# Reading a minibinder's interface with coproporphyrinogen oxidase

The target is bacterial coproporphyrinogen oxidase: MNPDLVRNYLTSLQDRLCATFEEVDGKAKFITDEWKRAEGGGGRTRVIAGGSVIEKGGVAFSDVRGHALPPSATIARPELAGKGFRAMGVSVVQHPLNPYCPTSHMNVRFFCTDGTLIRFVVRRRLRPDAILRLR

The starting minibinder is: NFNDDAKPEITITDATEKNITLSAESNGNKAEAIVDKKGKIVSLTLEKDGDDEEIEIDSKLLIMQFLDDDLLYLVLDDGSTVVLKL

Co-folded model of the target and the binder:
Amino acid sequence: MNPDLVRNYLTSLQDRLCATFEEVDGKAKFITDEWKRAEGGGGRTRVIAGGSVIEKGGVAFSDVRGHALPPSATIARPELAGKGFRAMGVSVVQHPLNPYCPTSHMNVRFFCTDGTLIRFVVRRRLRPDAILRLR
Amino acid sequence: NFNDDAKPEITITDATEKNITLSAESNGNKAEAIVDKKGKIVSLTLEKDGDDEEIEIDSKLLIMQFLDDDLLYLVLDDGSTVVLKL
Repeated sequence: MNPDLVRNYLTSLQDRLCATFEEVDGKAKFITDEWKRAEGGGGRTRVIAGGSVIEKGGVAFSDVRGHALPPSATIARPELAGKGFRAMGVSVVQHPLNPYCPTSHMNVRFFCTDGTLIRFVVRRRLRPDAILRLR
Repeated sequence: NFNDDAKPEITITDATEKNITLSAESNGNKAEAIVDKKGKIVSLTLEKDGDDEEIEIDSKLLIMQFLDDDLLYLVLDDGSTVVLKL
């Protein structure tokens, strides 16, 4: 599997999420911050605030690379010690203007290493206190 | 960069030149979406108790997540939402 195919999907997903949120809100626009990580990789964070439906929110893409997994990441998986890695994802957080609508969160994740078969995935559990409300 | 705490998560489990495979899971129930490079749903399969059901949705997928073990929430490119009961 080619990880760049995943990157292309995730950056396209970020674009589509931001476009849809702007359309639903009708007022506010996202501001983009591209950044680079000294240890390898980078990302593109997009934030929105002061909307007519969305009080504040963010859609963040990251593509993080390293030459070796940190020791904390290999405690449960010691066969990964010293392996290079690539972690990519899109995360979404949305705080509606309506105080009776809860905050919404979502993540799409991908993870692989370079010294073995490409591996997946840091999985995290959904906080069930929010439903995205789009028209 | 990313907050790794208990946030909703879709896993990318495969990628080809044409398609991306997305997986979501809750308490043994599973949703698998195959989308094209622009998010158009090629197939959507729901699995509960060993039974598979294919769902046809002619739209582009933005978000797929379980609201609880039996409710799958979709957000589509036009901002509409679909809730599927497994």

Every structure here is predicted, and every binding outcome is computed from those structures rather than measured.

## The N-terminal loop and the helix contacts

What happens to predicted binding with the binder substitutions E9→W and N27→A? It likely stays put, so the starting design remains the parent sequence. Binder E9 only grazes target N107, V122 and R124. Tryptophan settles against N107 in a shifted pose without apparent benefit, while position 27 has no lasting contact either way.

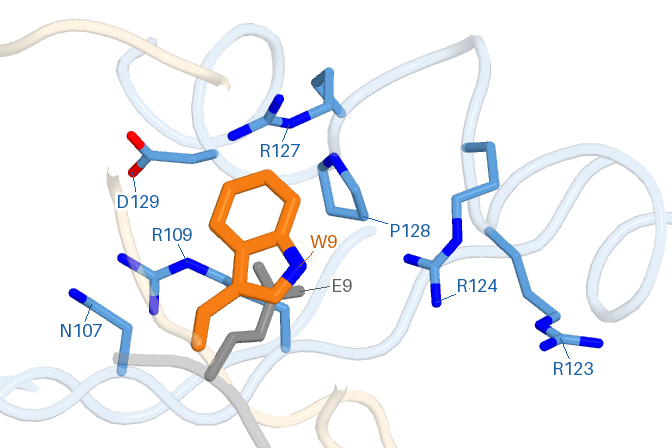
E9→W near target N107, R109 and R124, with the old side chain gray, the new one orange and target residues blue. Here and below, any dashes link polar atoms that lie close in one sampled model; the text follows the consensus of the predictions, so the two can differ.

Could K7→R with L62→R boost predicted binding? No, binding is expected to fall sharply, and no reliable pose emerges. In the parent, binder K7 lies against target H105, N107 and R124, and binder L62 against the helix residues R16, L17 and T20. Arginine at 62 may spoil nonpolar packing and repel R16, though neither substitution is tested alone.

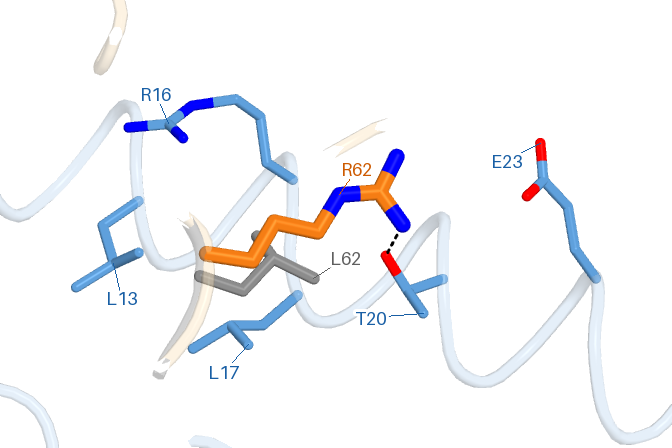
L62→R beside target R16, L17 and T20.

Is the candidate with E9→N and L62→T a tighter or looser binder than the parent? Much looser, the prediction says, again without a dependable pose. Threonine is shorter and more polar than leucine, so both replacements at binder position 62 fit a need for hydrophobic bulk against the target helix. E9→N may also contribute.

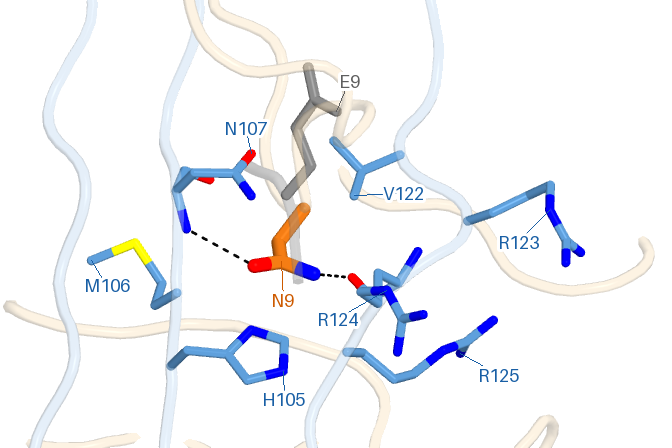
E9→N near target N107, V122 and R124.

Does P8→F with E17→Y weaken binding? Yes, predicted binding falls steeply. Phenylalanine keeps proline's contact with target H105 and its backbone hydrogen bond to N107, and position 17 still just brushes target L5. As the pose shifts, binder I10 gains target M106 and binder I12 loses target Y9, which may account for part of the drop.

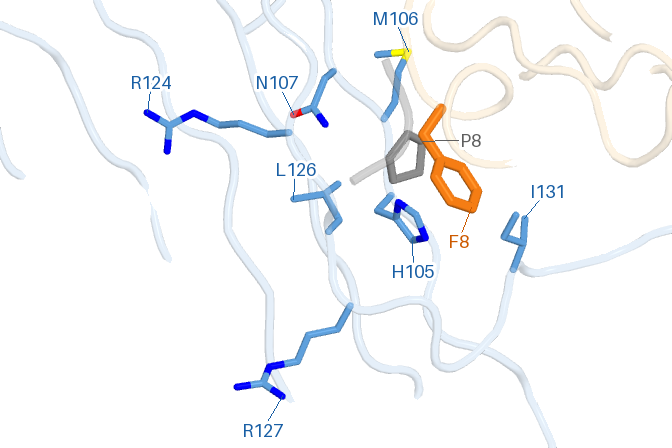
P8→F beside target H105, M106 and N107.

True or false: with E17→N and D77→P, the candidate no longer binds as well as the parent? True, it is expected to bind far less well. Proline preserves the backbone hydrogen bond to target T20 but cannot replace aspartate's salt bridge to target R16. That loss, or a stiffer loop, could be responsible. Position 17 still only grazes target L5.

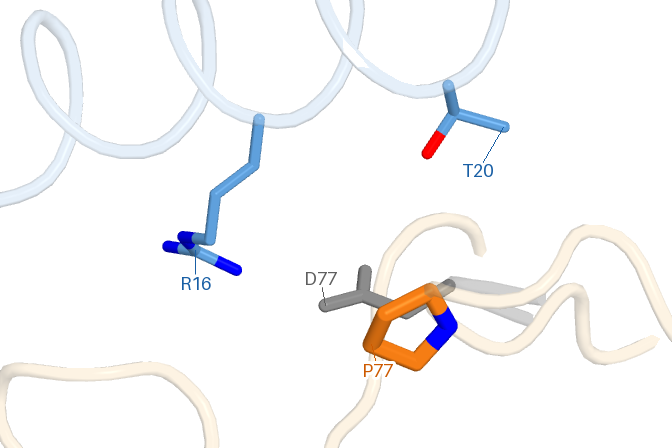
D77→P with target R16 and T20.

## The rim of the interface

What happens to modelled binding with N3→D and K37→Q? It likely goes up, and this candidate becomes the parent sequence. Binder position 3 stays out of steady contact, while glutamine at 37 skims target L5 and N8 as well as the Y9 and S12 that lysine brushes. The pose shifts, giving binder E9 a salt bridge to target R109. Both substitutions make the binder more negative, which may suit this arginine-rich site.

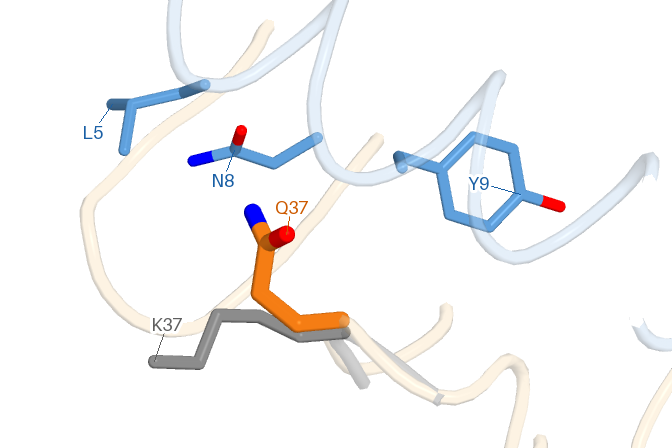
K37→Q near target L5, N8 and Y9.

Could F2→D with T81→S strengthen binding? No, the pair is predicted to weaken it. Neither position holds a steady target contact in the current parent or the candidate, so the effect looks indirect. In the altered pose, binder E9 loses its salt bridge to target R109, and binder I10 loses its backbone hydrogen bond to target N107.

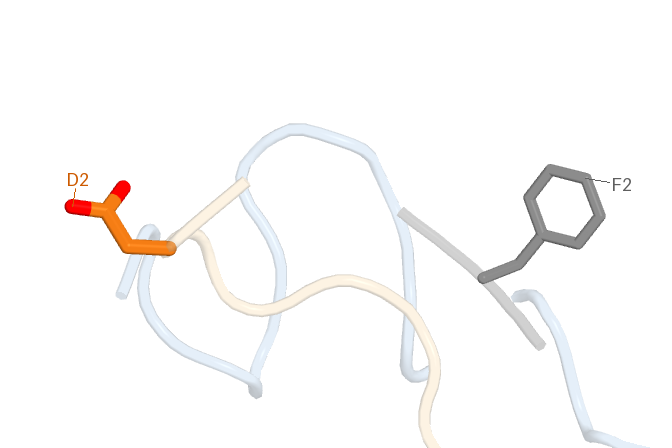
F2→D, with the old binder laid onto the new pose and no target residue close enough to draw.

Does E9→N with E17→P make a tighter or looser binder? A far looser one, as modelled. Neutral asparagine still touches target R109 but gives up glutamate's salt bridges to R109 and R125. Proline keeps the contact with target L5, yet the pose moves and binder D77 loses its bonds to target R16 and T20. Either substitution could drive that movement.

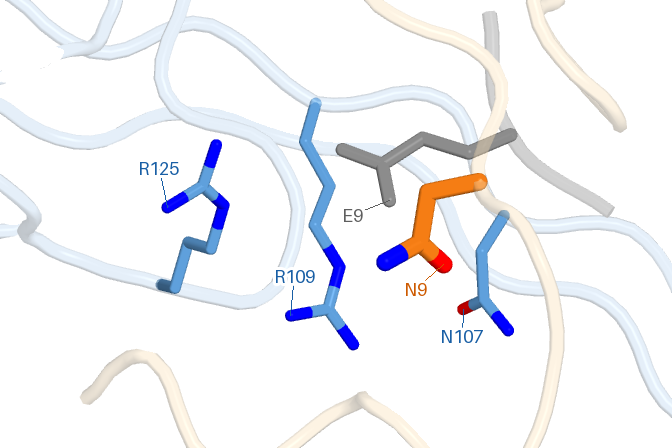
E9→N with target N107, R109 and R125.

## The first strand and its neighbors

Does A15→P with D36→N weaken binding? Yes, by a wide predicted margin. Proline adds target V6 and F110 to alanine's contact with M1, while position 36 hardly touches target Y9 in either form. Elsewhere, binder E9 loses target R109 and binder I12 loses target Y9. Proline lacks a backbone NH and fits strands poorly, so it may distort the binder's first strand.

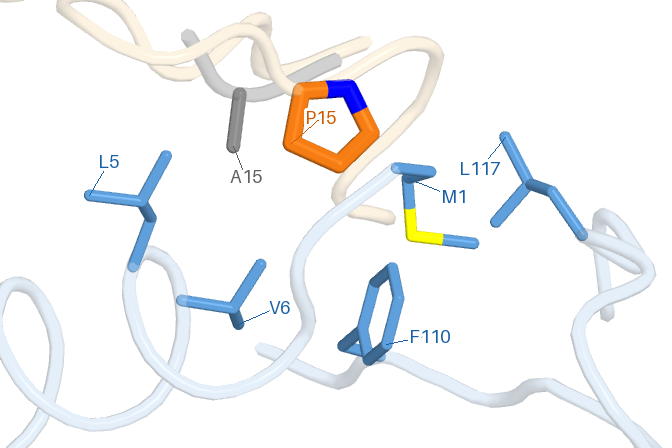
A15→P among target M1, V6 and F110.

True or false: I12→V with G39→D leaves the binder weaker than its parent? True, it is predicted to be much weaker, with no trustworthy pose. Binder I12 normally nestles among target V6, Y9, L10, V108 and F110, a hydrophobic pocket that valine may underfill. Aspartate also adds a side chain where glycine skims target Y9 and R16, so crowding is another possibility.

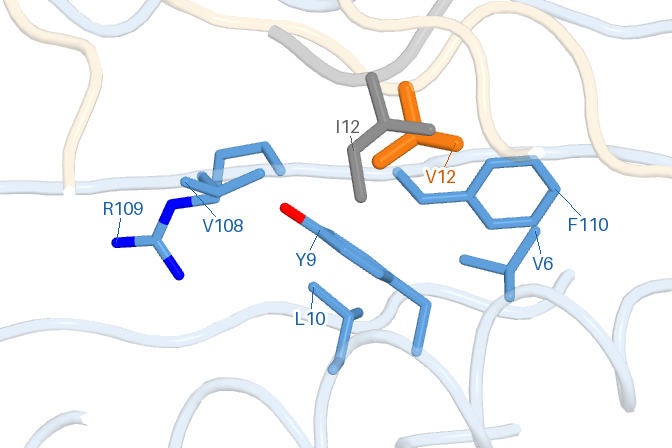
I12→V among target V6, Y9, L10, V108 and F110.

What happens to computed binding with K7→F and E9→D? It likely rises, and both substitutions join the parent sequence. Phenylalanine only grazes target N107, where lysine packs, but it removes a positive charge near target R125. Binder position 9 trades its salt bridges for packing against target M106 and hydrogen bonds to the backbone of N107. Reduced repulsion and better strand pairing are both plausible causes. The new pose also brings binder F2 against target A87, and binder P8 against target R109.

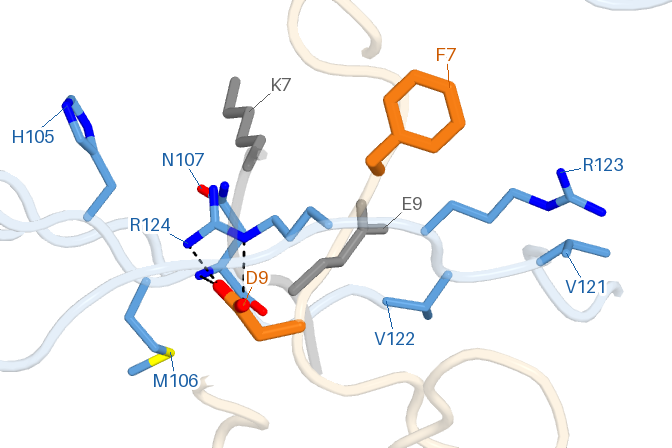
E9→D and K7→F near target H105, M106 and N107.

Could P8→A with Y73→L improve binding? No, it is expected to stay level, and the parent is kept. The smaller alanine holds on to target R109 but not F120, and leucine at 73 merely brushes target L132. Binder F7 gains target R125 while binder F2 loses target A87, so these small changes may cancel.

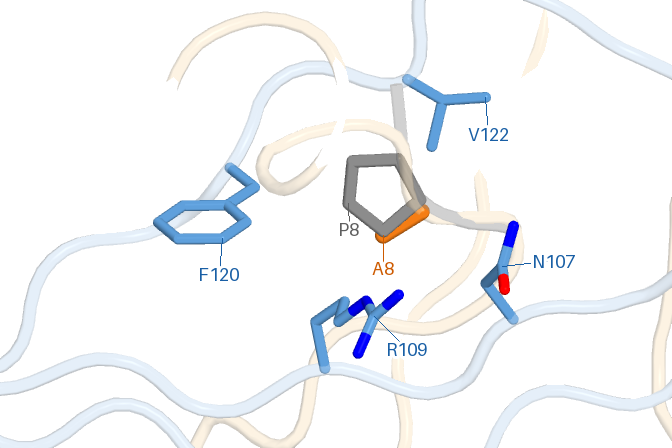
P8→A near target R109 and F120.

Is the candidate with A15→Q and I63→Y tighter or looser than its parent? Looser, by prediction. Glutamine reaches beyond target M1 to L5 and V6 and hydrogen-bonds to the backbone of N2. Tyrosine keeps isoleucine's contacts with target L17 and M106. However, binder D9 loses its backbone pairing with target N107, and binder I12 loses target V6 and Y9. The added bulk may push the strand out of position.

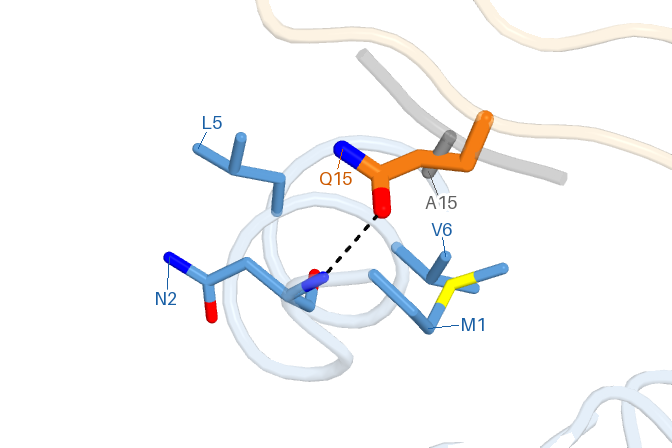
A15→Q beside target M1, N2, L5 and V6.

Does T13→V with S80→A weaken binding? No, predicted binding looks unaffected, and the parent stays. Threonine rests against target R119, while the similarly shaped valine meets it through a backbone hydrogen bond, suggesting that the hydroxyl is dispensable. Binder position 80 has no steady contact in either form.

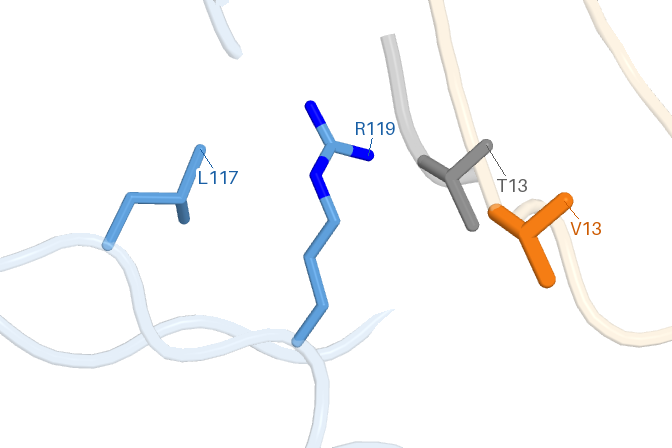
T13→V with target L117 and R119.

## Around target Y9 and V108

True or false: L22→F with D69→N binds less well than the parent? True, and the computed loss is large. Phenylalanine adds target V108 to leucine's contact with Y9, but asparagine forfeits the salt bridge to target R125. Binder F2, P8 and D9 also lose contacts as the pose shifts. Lost charge pairing, crowding by the ring, or both could be at work.

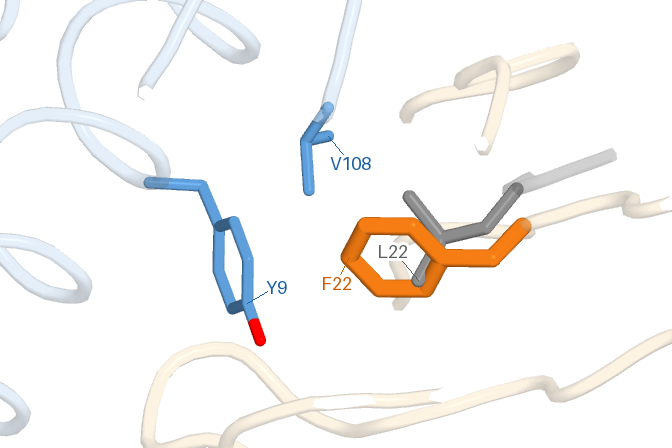
L22→F beside target Y9 and V108.

What happens to predicted binding with I12→K and D69→H? It likely plummets, and no pose can be assigned with confidence. Lysine would carry a charge into the target's hydrophobic pocket, and histidine removes the negative charge that pairs with target R125. Either could be costly.

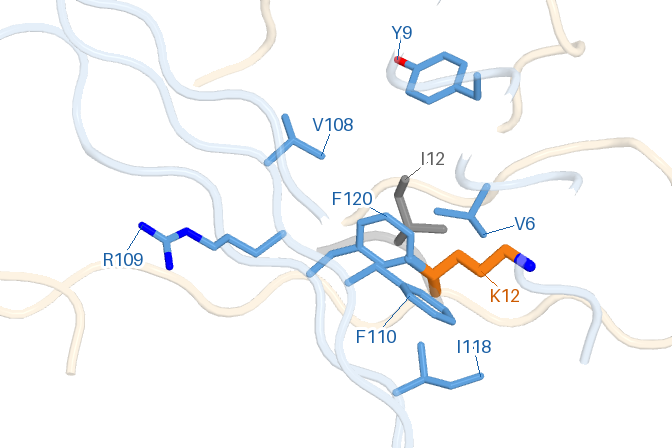
I12→K near target V6, Y9, V108 and F110.

Could I12→L with G39→E boost modelled binding? No, binding is predicted to drop greatly. Leucine keeps the backbone hydrogen bond to target R109 but loses L10 and V108. Glutamate gains hydrogen bonds to target S12 and L13 and a salt bridge to R16, yet the pose shifts and binder F2, P8 and D9 each lose a contact. The pocket may prefer isoleucine's branching, although both conservative changes at binder position 12 come with an acid at 39, which could itself be the problem.

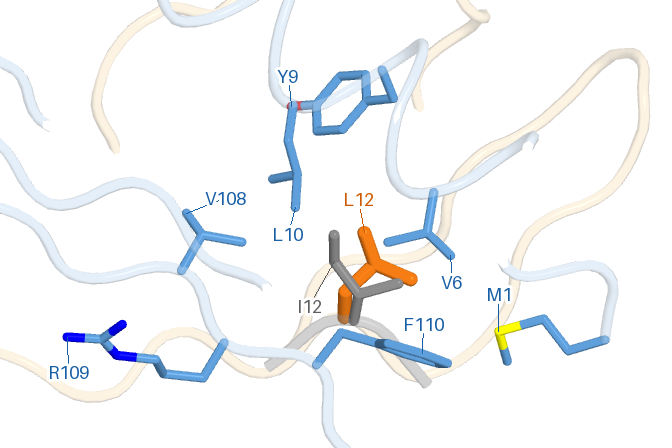
I12→L among target V6, Y9, L10, V108 and F110.

## What this target wants

The best predicted binder carries N3→D, K7→F, E9→D and K37→Q: NFDDDAFPDITITDATEKNITLSAESNGNKAEAIVDQKGKIVSLTLEKDGDDEEIEIDSKLLIMQFLDDDLLYLVLDDGSTVVLKL

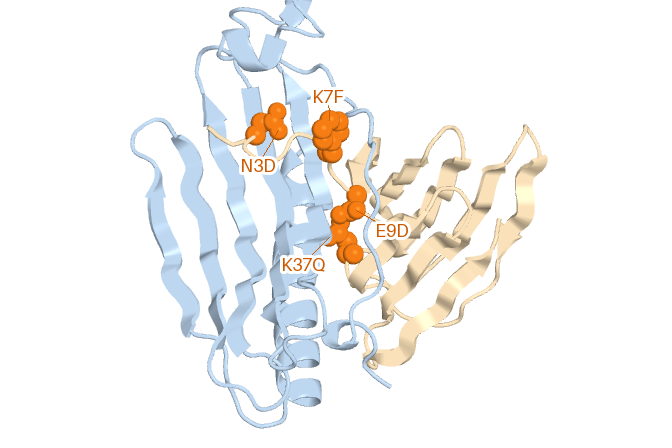
The final complex, with the target pale blue, the binder pale orange and side chains that differ from the start as orange spheres.

The predictions favor a binder that pairs backbone to backbone with the target's strand, using positions 9, 10 and 12 against target N107 and R109. Hydrophobic side chains support that pairing. Binder I12 sits among target V6, Y9, L10, V108 and F110, binder I20, L22 and V35 cover target Y9, and binder L62 and I63 meet target L17.

Around this core, the favored design has aspartates at binder positions 3 and 9, neutral residues at 7 and 37, and an acid at 69 facing target R125. It also retains binder D77 beside target T20. Binder positions 8 and 13 appear to tolerate alanine and valine, respectively.

Because the substitutions come in pairs, the warnings for single positions are inferences. The predictions argue against replacing binder I12, putting polar residues at 62 or acids at 39, introducing proline at 15, 17 or 77, and adding aromatic bulk at 8, 22 or 63. They favor preserving the strand pairing and the pocket's fit over adding local contacts that displace them.